# Tuning a helical minibinder against Q56419

The site on the target protein, UniProt Q56419, posed a problem of mixed chemistry. Alanine, leucine and valine side chains on its helices lay among charged residues, mostly acidic, and beside a loop. Covering nonpolar surface is generally favorable, but stripping water from nearby polar groups costs energy. All structures and binding effects here were computed, and no binder was made or tested.

Target sequence: MEGRTLEEVQEEVFKRHGVLVPKKELEDLAKALEEAGLLLTEKVEARLKEEEEKLKRERPMRLAGLSYPEGEREARAFLEAFRASYPGEGEEARVLLMPHLEPSRVPEVYGAALAALEKTPPPERIYLVGVAHRPLKEKAAALPVPFQTPFGPALPDLPALQALDALLPFELFNTPLAFREEHSLELPLFFLKGRFPEARVLPLLVARRSPELGEALKVVLRDFPGLLVLAVDLSHVGPRFGDTPLTRTLAEEARRRDLGFLERLAEGEPEAALAFLGANPTRIDGVEVVASLLPLLRERKGKVLAHRLDLEAPTLSAVGAGTLVL

Starting binder sequence: GSEDLEEELEQAIEEAEELAEQVEEHEEAGRVDEAIRAYYRLAKELARISEAARRLGDEELFERAMREAIKAVWRAQELMEETK

Folding the sequences together gives this model.
Amino acid sequence: MEGRTLEEVQEEVFKRHGVLVPKKELEDLAKALEEAGLLLTEKVEARLKEEEEKLKRERPMRLAGLSYPEGEREARAFLEAFRASYPGEGEEARVLLMPHLEPSRVPEVYGAALAALEKTPPPERIYLVGVAHRPLKEKAAALPVPFQTPFGPALPDLPALQALDALLPFELFNTPLAFREEHSLELPLFFLKGRFPEARVLPLLVARRSPELGEALKVVLRDFPGLLVLAVDLSHVGPRFGDTPLTRTLAEEARRRDLGFLERLAEGEPEAALAFLGANPTRIDGVEVVASLLPLLRERKGKVLAHRLDLEAPTLSAVGAGTLVL
Amino acid sequence: GSEDLEEELEQAIEEAEELAEQVEEHEEAGRVDEAIRAYYRLAKELARISEAARRLGDEELFERAMREAIKAVWRAQELMEETK
């Protein structure tokens, strides 16, 4: 109704619904909606401010009992079941690419990540880089607080986070509310904390390509060595993502695209990997993460351990997930 | 544009100069926590100078400002260790 006369609204309602609503009734409705909207806005803003203040102290589990068990004993059994679903051997990782898709959908892909972690010396810290699913005030963000897990709190590496923030031309500690429901950190963290209970964490989100983040991380990693984890999914295809219904041909193309991307990353050629995706890189969830971290991926060779294109029959859609060690 | 980057650079230089003075004052006065915070803020303004210089094509300033930002971070961390 903003920017229109009541007569124009009355005409539009008549065109759409075949009902002529008297001007006074439209005026009364508009006033009631405005008043209800103001009250709802105030209530929502107060709750969001309260949640933001809580997030400045800790990030609670959001997916316990949904995506993974809440109890520690059950959580350890859950990890072992996932490891068992990948029959292969891992490789030592300095950089690990792993998914953030619902774990039960791609168990062997998470199992491959666990196999890689078995071959990896326990790091002092983990740089966990996820994909922001909510808008950030800047290109990237961190939340320097404990993240709760069934294995205890994953403690932040405050000195490394402060060093990283100081080397960026923007404030790194922005947008705490973006972390409240961010599964791209919570789901990989469950596996990482379960395997490396003593490691501290740098929980990072990327919303948009940030070359400055990659340059700053390269500096920080020299002084604060650790495991770099890219918590990203791959192809998103089908109607759930605004595409045509998935066909066998489209699924084969998505699989080939995912593997071609991962293989080029494994050759230490991240720019070539991005170029291989062609004109539509936004169909892979983690493109902005890879594009931000180029200095950390160049010339680092490795191996693709697993891939699955997870089919969603009811929605005629699919999501790719992979495990890559560098 | 270029004018916005040059304004950003000038503002960051002014802020960095003010912070450098604050750091010196805080250290001389023994205000260690304030010095640590001022060093981190100084590093951030130096990182802003470095990024603006990179976008303007001034490679010398880009590299120098980044080195100074790293030094400021190291000094802040040394002060934190000394107070443990």

The 84-residue binder faced the site with its second helix, bearing Y40, A43, K44 and R48, and its third, bearing M66, I70, V73, W74 and Q77. Each mutant was built from and compared with the working design, the best sequence up to that point.

1. With Y to E at position 40, the predicted association with the target seemed to hold. Y40 had rested against target Q162 and A166, whereas the mutant could not be placed reliably. The contacts therefore did not explain why exchanging a ring for a carboxylate made so little difference. The start remained the working design.

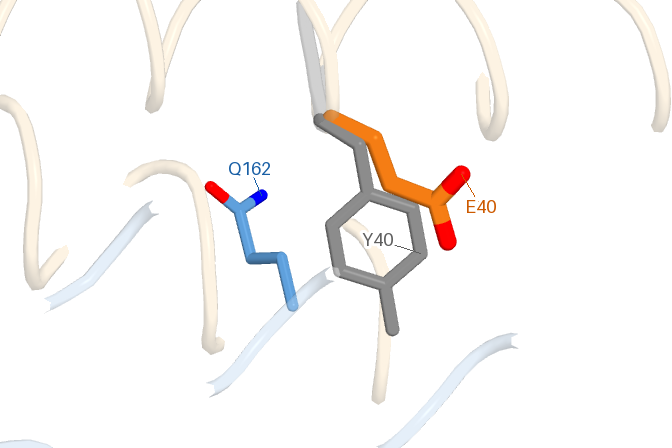
Y to E at position 40 near target Q162, with the old binder laid onto the new pose (old side chain gray, new orange, target residues blue). Here and below, any dashes link polar atoms that lie close in one sampled model; the text follows the consensus of the predictions, so the two can differ.

2. Predicted binding after R to L at position 48 and Q to R at position 77 remained comparable. The binder adopted a different pose, in which L48 lacked the arginine's hydrogen bond to the target P169 backbone and its salt bridge to target E171. Position 77 left target F224, instead pairing with target E171 and hydrogen-bonding to the target F173 backbone. Gains may have offset losses, and neither mutation was kept.

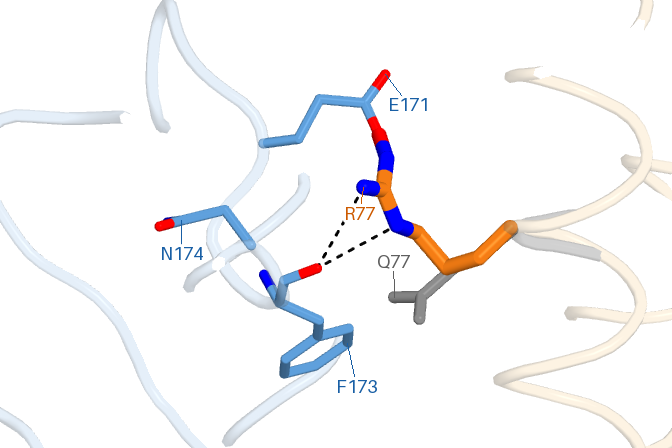
Q to R at position 77 with target E171, F173 and N174, the old binder overlaid on the new pose.

3. The binder with M to W at position 66 and Q to R at position 77 was predicted to outbind the working design by a wide margin. M66 had only grazed target L167, but W66 lay against target L167, E215 and A216. R77 kept the contact with target F224 and added target D223. The broad indole plausibly buried more nonpolar surface while arginine suited its acidic neighbor, although their contributions could not be separated. Both were carried forward.

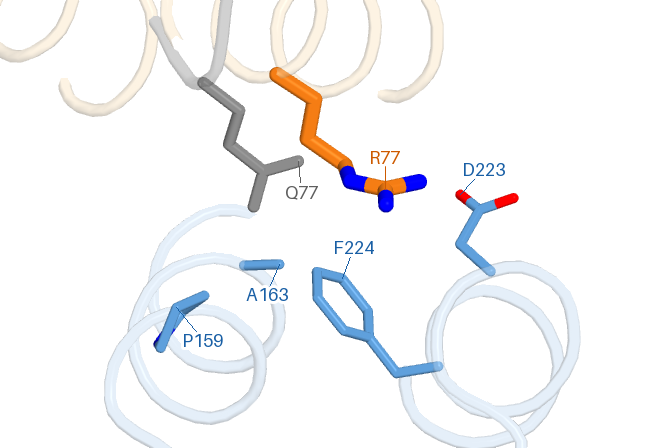
Q to R at position 77 with target P159, A163, D223 and F224.

4. With A to F at position 43 and R to Q at position 77, the modelled association seemed to deteriorate sharply. A43 had sat against target A166, and R77 against target D223 and F224, but the mutant had no dependable placement. A phenyl ring may have been too large where a methyl group fitted, though either mutation could have been responsible. Both were discarded.

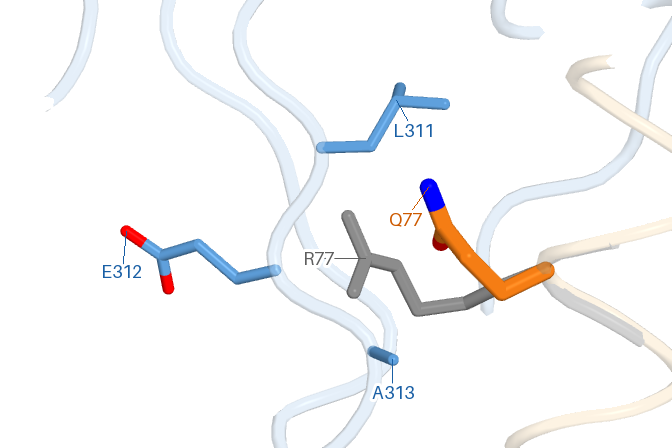
R to Q at position 77 with target L311, E312 and A313, the old binder overlaid on the new pose.

5. Predicted binding after K to M at position 44 and R to Q at position 77 deteriorated greatly. K44 had formed a salt bridge with target D165 and hydrogen bonds to the backbone of target D165, L168 and F170. Methionine's side chain can do neither, which may explain why no convincing complex emerged. The simultaneous loss of R77 clouded that inference, and the pair was dropped.

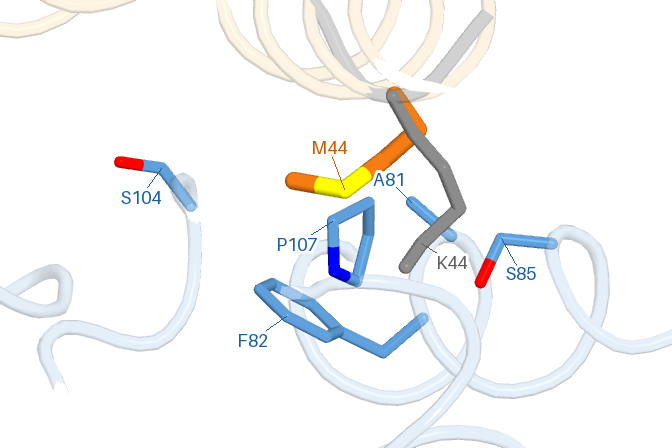
K to M at position 44 with target A81, F82 and S85, the old binder overlaid on the new pose.

6. The binder with W to Y at position 66 and R to Q at position 77 was predicted to fall far short of the working design. Its position on the target was uncertain. Tyrosine may have covered target L167, E215 and A216 less fully than tryptophan. However, mutants 4, 5 and 6 all carried Q77, which could have contributed to every decline. W66 and R77 stayed.

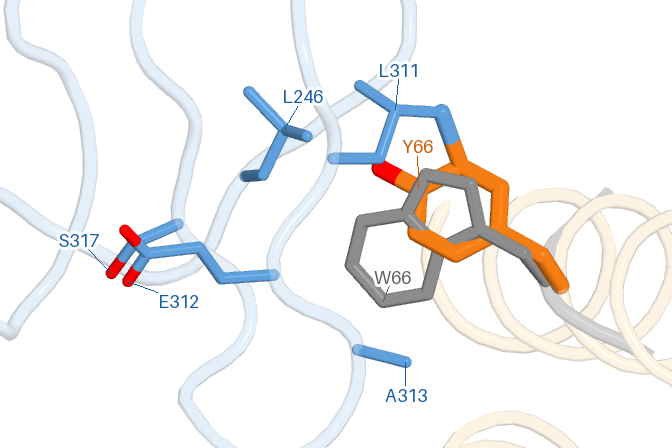
W to Y at position 66 with target L246, L311 and E312, the old binder overlaid on the new pose.

7. With V to L at position 73, the computed association seemed to deteriorate severely. L73 kept valine's contact with target L167 and reached target A163, while binder A43 lost touch with target A166. Leucine's longer, differently branched shape may have disturbed the fit, but these modest changes did not fully explain so large a drop. The mutation was rejected.

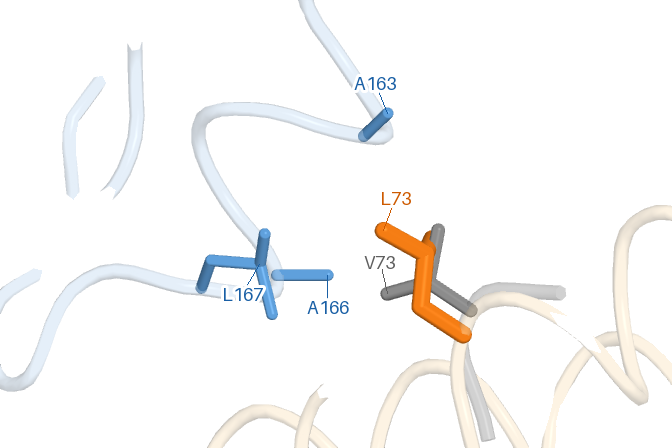
V to L at position 73 with target A163, A166 and L167.

8. Predicted binding after R to N at position 48 deteriorated steeply. R48 had engaged P169 and E171 in the target loop, and the mutant found no well-defined pose. Short, neutral asparagine probably could not replace those contacts. Leucine had been tolerated here in mutant 2, but in another pose, where binder R77 took over target E171. R48 was retained.

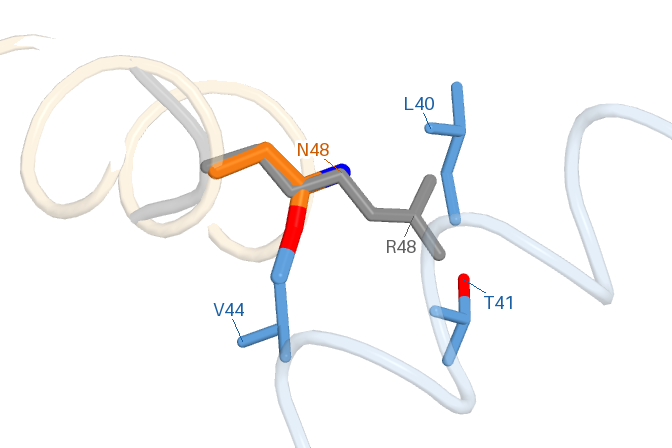
R to N at position 48 with target L40, T41 and V44, the old binder overlaid on the new pose.

9. The binder with V to Y at position 73 was predicted to outbind the working design. Where valine had touched only target L167, tyrosine spanned target A163, L167, V219 and D223, and hydrogen-bonded to that aspartate. Elsewhere, binder Y40 reached target A163 and binder E51 paired with target K139, although binder R54 approached that same positive charge and binder A43 and A47 lost contacts. Unlike leucine, tyrosine could cross the nonpolar patch and offer a polar tip at its edge, a likely reason for the gain. Y73 was carried forward.

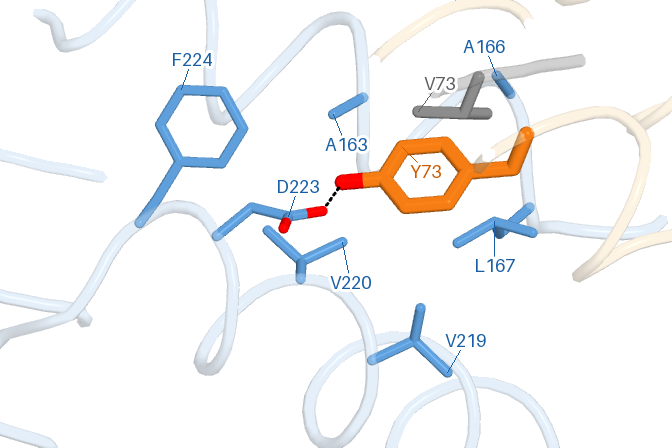
V to Y at position 73 with target A163, L167, V219 and D223.

10. With W to S at position 74, the predicted association seemed to hold. W74 had merely brushed target V219 and D223, and serine made no lasting contact, suggesting that this indole contributed little. Binder R77 gained a salt bridge to target D223, while binder R48 lost its polar bonds to target P169 and E171, and binder E51 its pairing with target K139. The working design was unchanged.

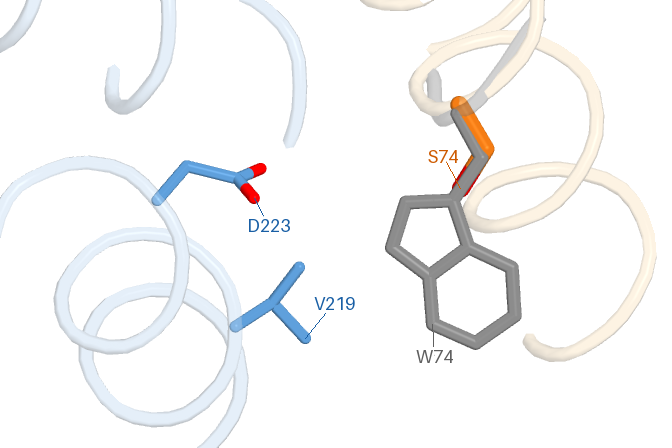
W to S at position 74 with target V219 and D223.

11. Modelled binding after Y to F at position 73 deteriorated drastically. The mutation removed only the hydroxyl that had bonded to target D223, yet the binder could no longer be placed with confidence. Together with the leucine result, this suggested that tyrosine's advantage depended on its hydrogen bond and that nonpolar bulk alone was unhelpful. Y73 stayed.

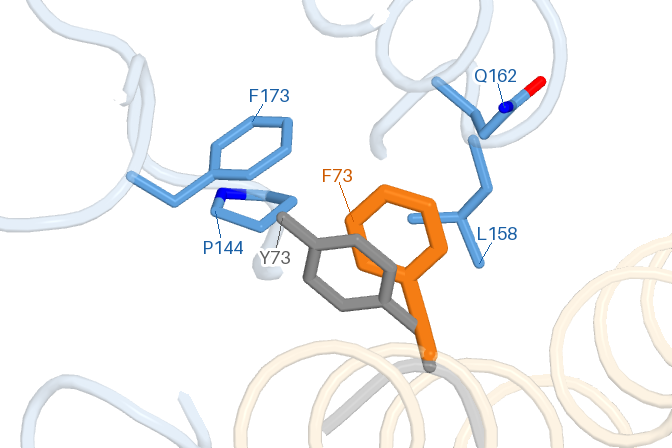
Y to F at position 73 with target P144, L158, Q162 and F173, the old binder overlaid on the new pose.

12. The binder with W to D at position 74 was predicted to outbind the working design slightly. In place of tryptophan's glancing contacts, D74 formed a salt bridge with target R222, and binder R77 gained one with target D223. Serine had also allowed the latter, so the R222 pairing was a plausible source of the gain. Repulsion between D74 and nearby target D223 may have kept it small. D74 was carried forward.

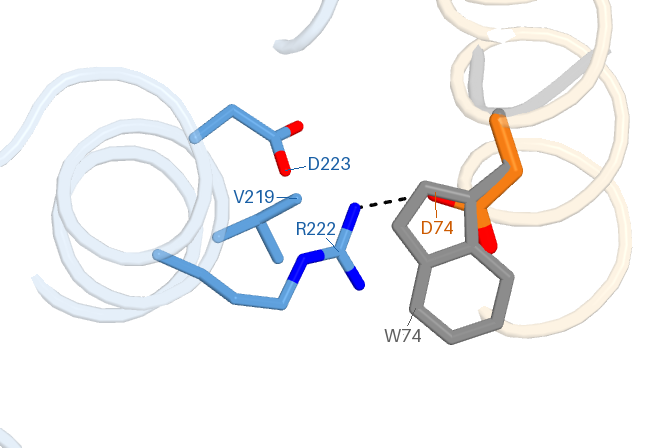
W to D at position 74 with target V219, R222 and D223.

13. With R to D at position 77, the computed association seemed to deteriorate greatly. R77 had paired with target D223 and leaned on target F224, and the mutant gave no trustworthy pose. In the old arrangement, D77 would have put another carboxylate near target D223 and binder D74, making repulsion a reasonable explanation. The mutation was discarded.

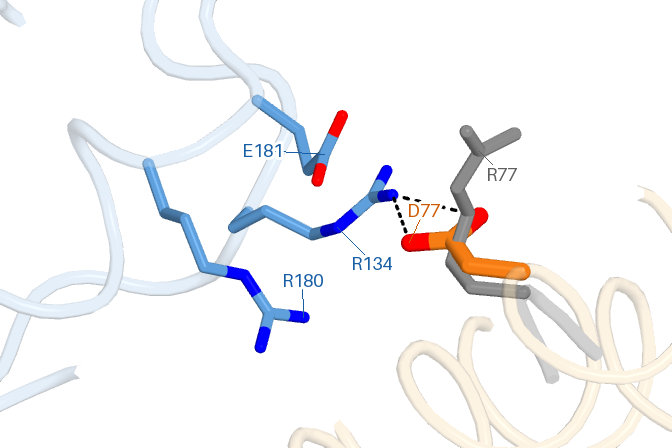
R to D at position 77 with target R134, R180 and E181, the old binder overlaid on the new pose.

14. Predicted binding after R to V at position 77 remained comparable. V77 touched target D223 but lacked the salt bridge and the contact with target F224. Meanwhile, binder Y73 reached target V220, binder E51 met target E212, and binder R54 no longer lay near target K139. These adjustments may have compensated, so a positive charge at 77 appeared dispensable. The working design kept R77.

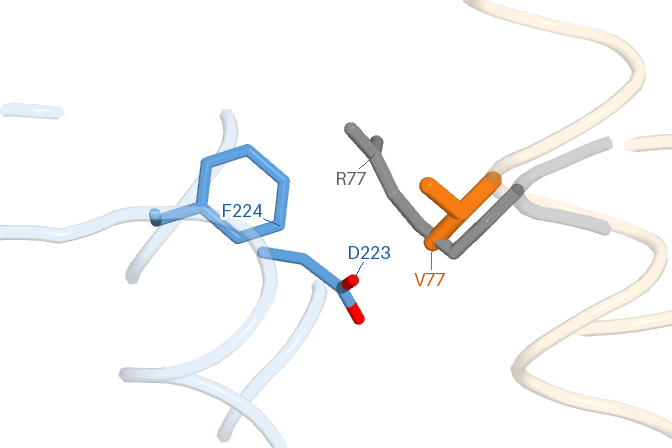
R to V at position 77 with target D223 and F224.

The best design overall was mutant 12, predicted to bind far better than the start. It carried M to W at position 66, V to Y at position 73, W to D at position 74 and Q to R at position 77.

Final binder sequence: GSEDLEEELEQAIEEAEELAEQVEEHEEAGRVDEAIRAYYRLAKELARISEAARRLGDEELFERAWREAIKAYDRARELMEETK

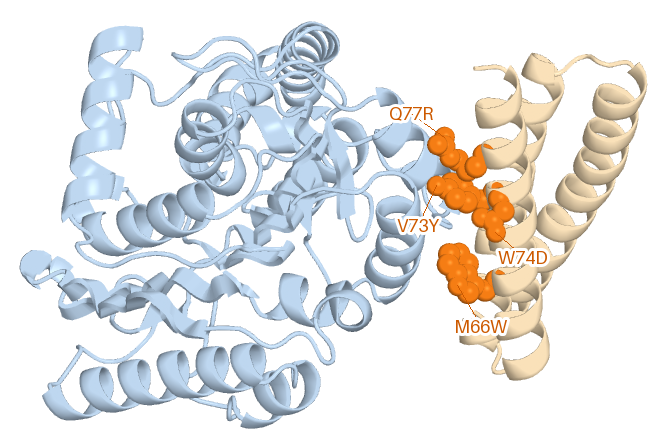
The final complex, with the target pale blue, the binder pale orange and side chains that differ from the start as orange spheres.

On the binder's third helix, the predictions favored covering the nonpolar patch around target L167 and V219 with W66, I70 and Y73, although W66 was never assessed alone. The clearest preference was at 73, for a ring bearing a hydroxyl that reached target D223. At the charged edge, they slightly favored aspartate at 74, opposite target R222, and accepted arginine or valine at 77.

On the second helix, they favored long, positive side chains facing target D165 and the adjoining loop: arginine at 48 and, less certainly, lysine at 44. The choices to avoid were asparagine at 48, leucine or phenylalanine at 73, and aspartate at 77. Phenylalanine at 43, methionine at 44 and tyrosine at 66 were also disfavored, but were seen only alongside glutamine at 77.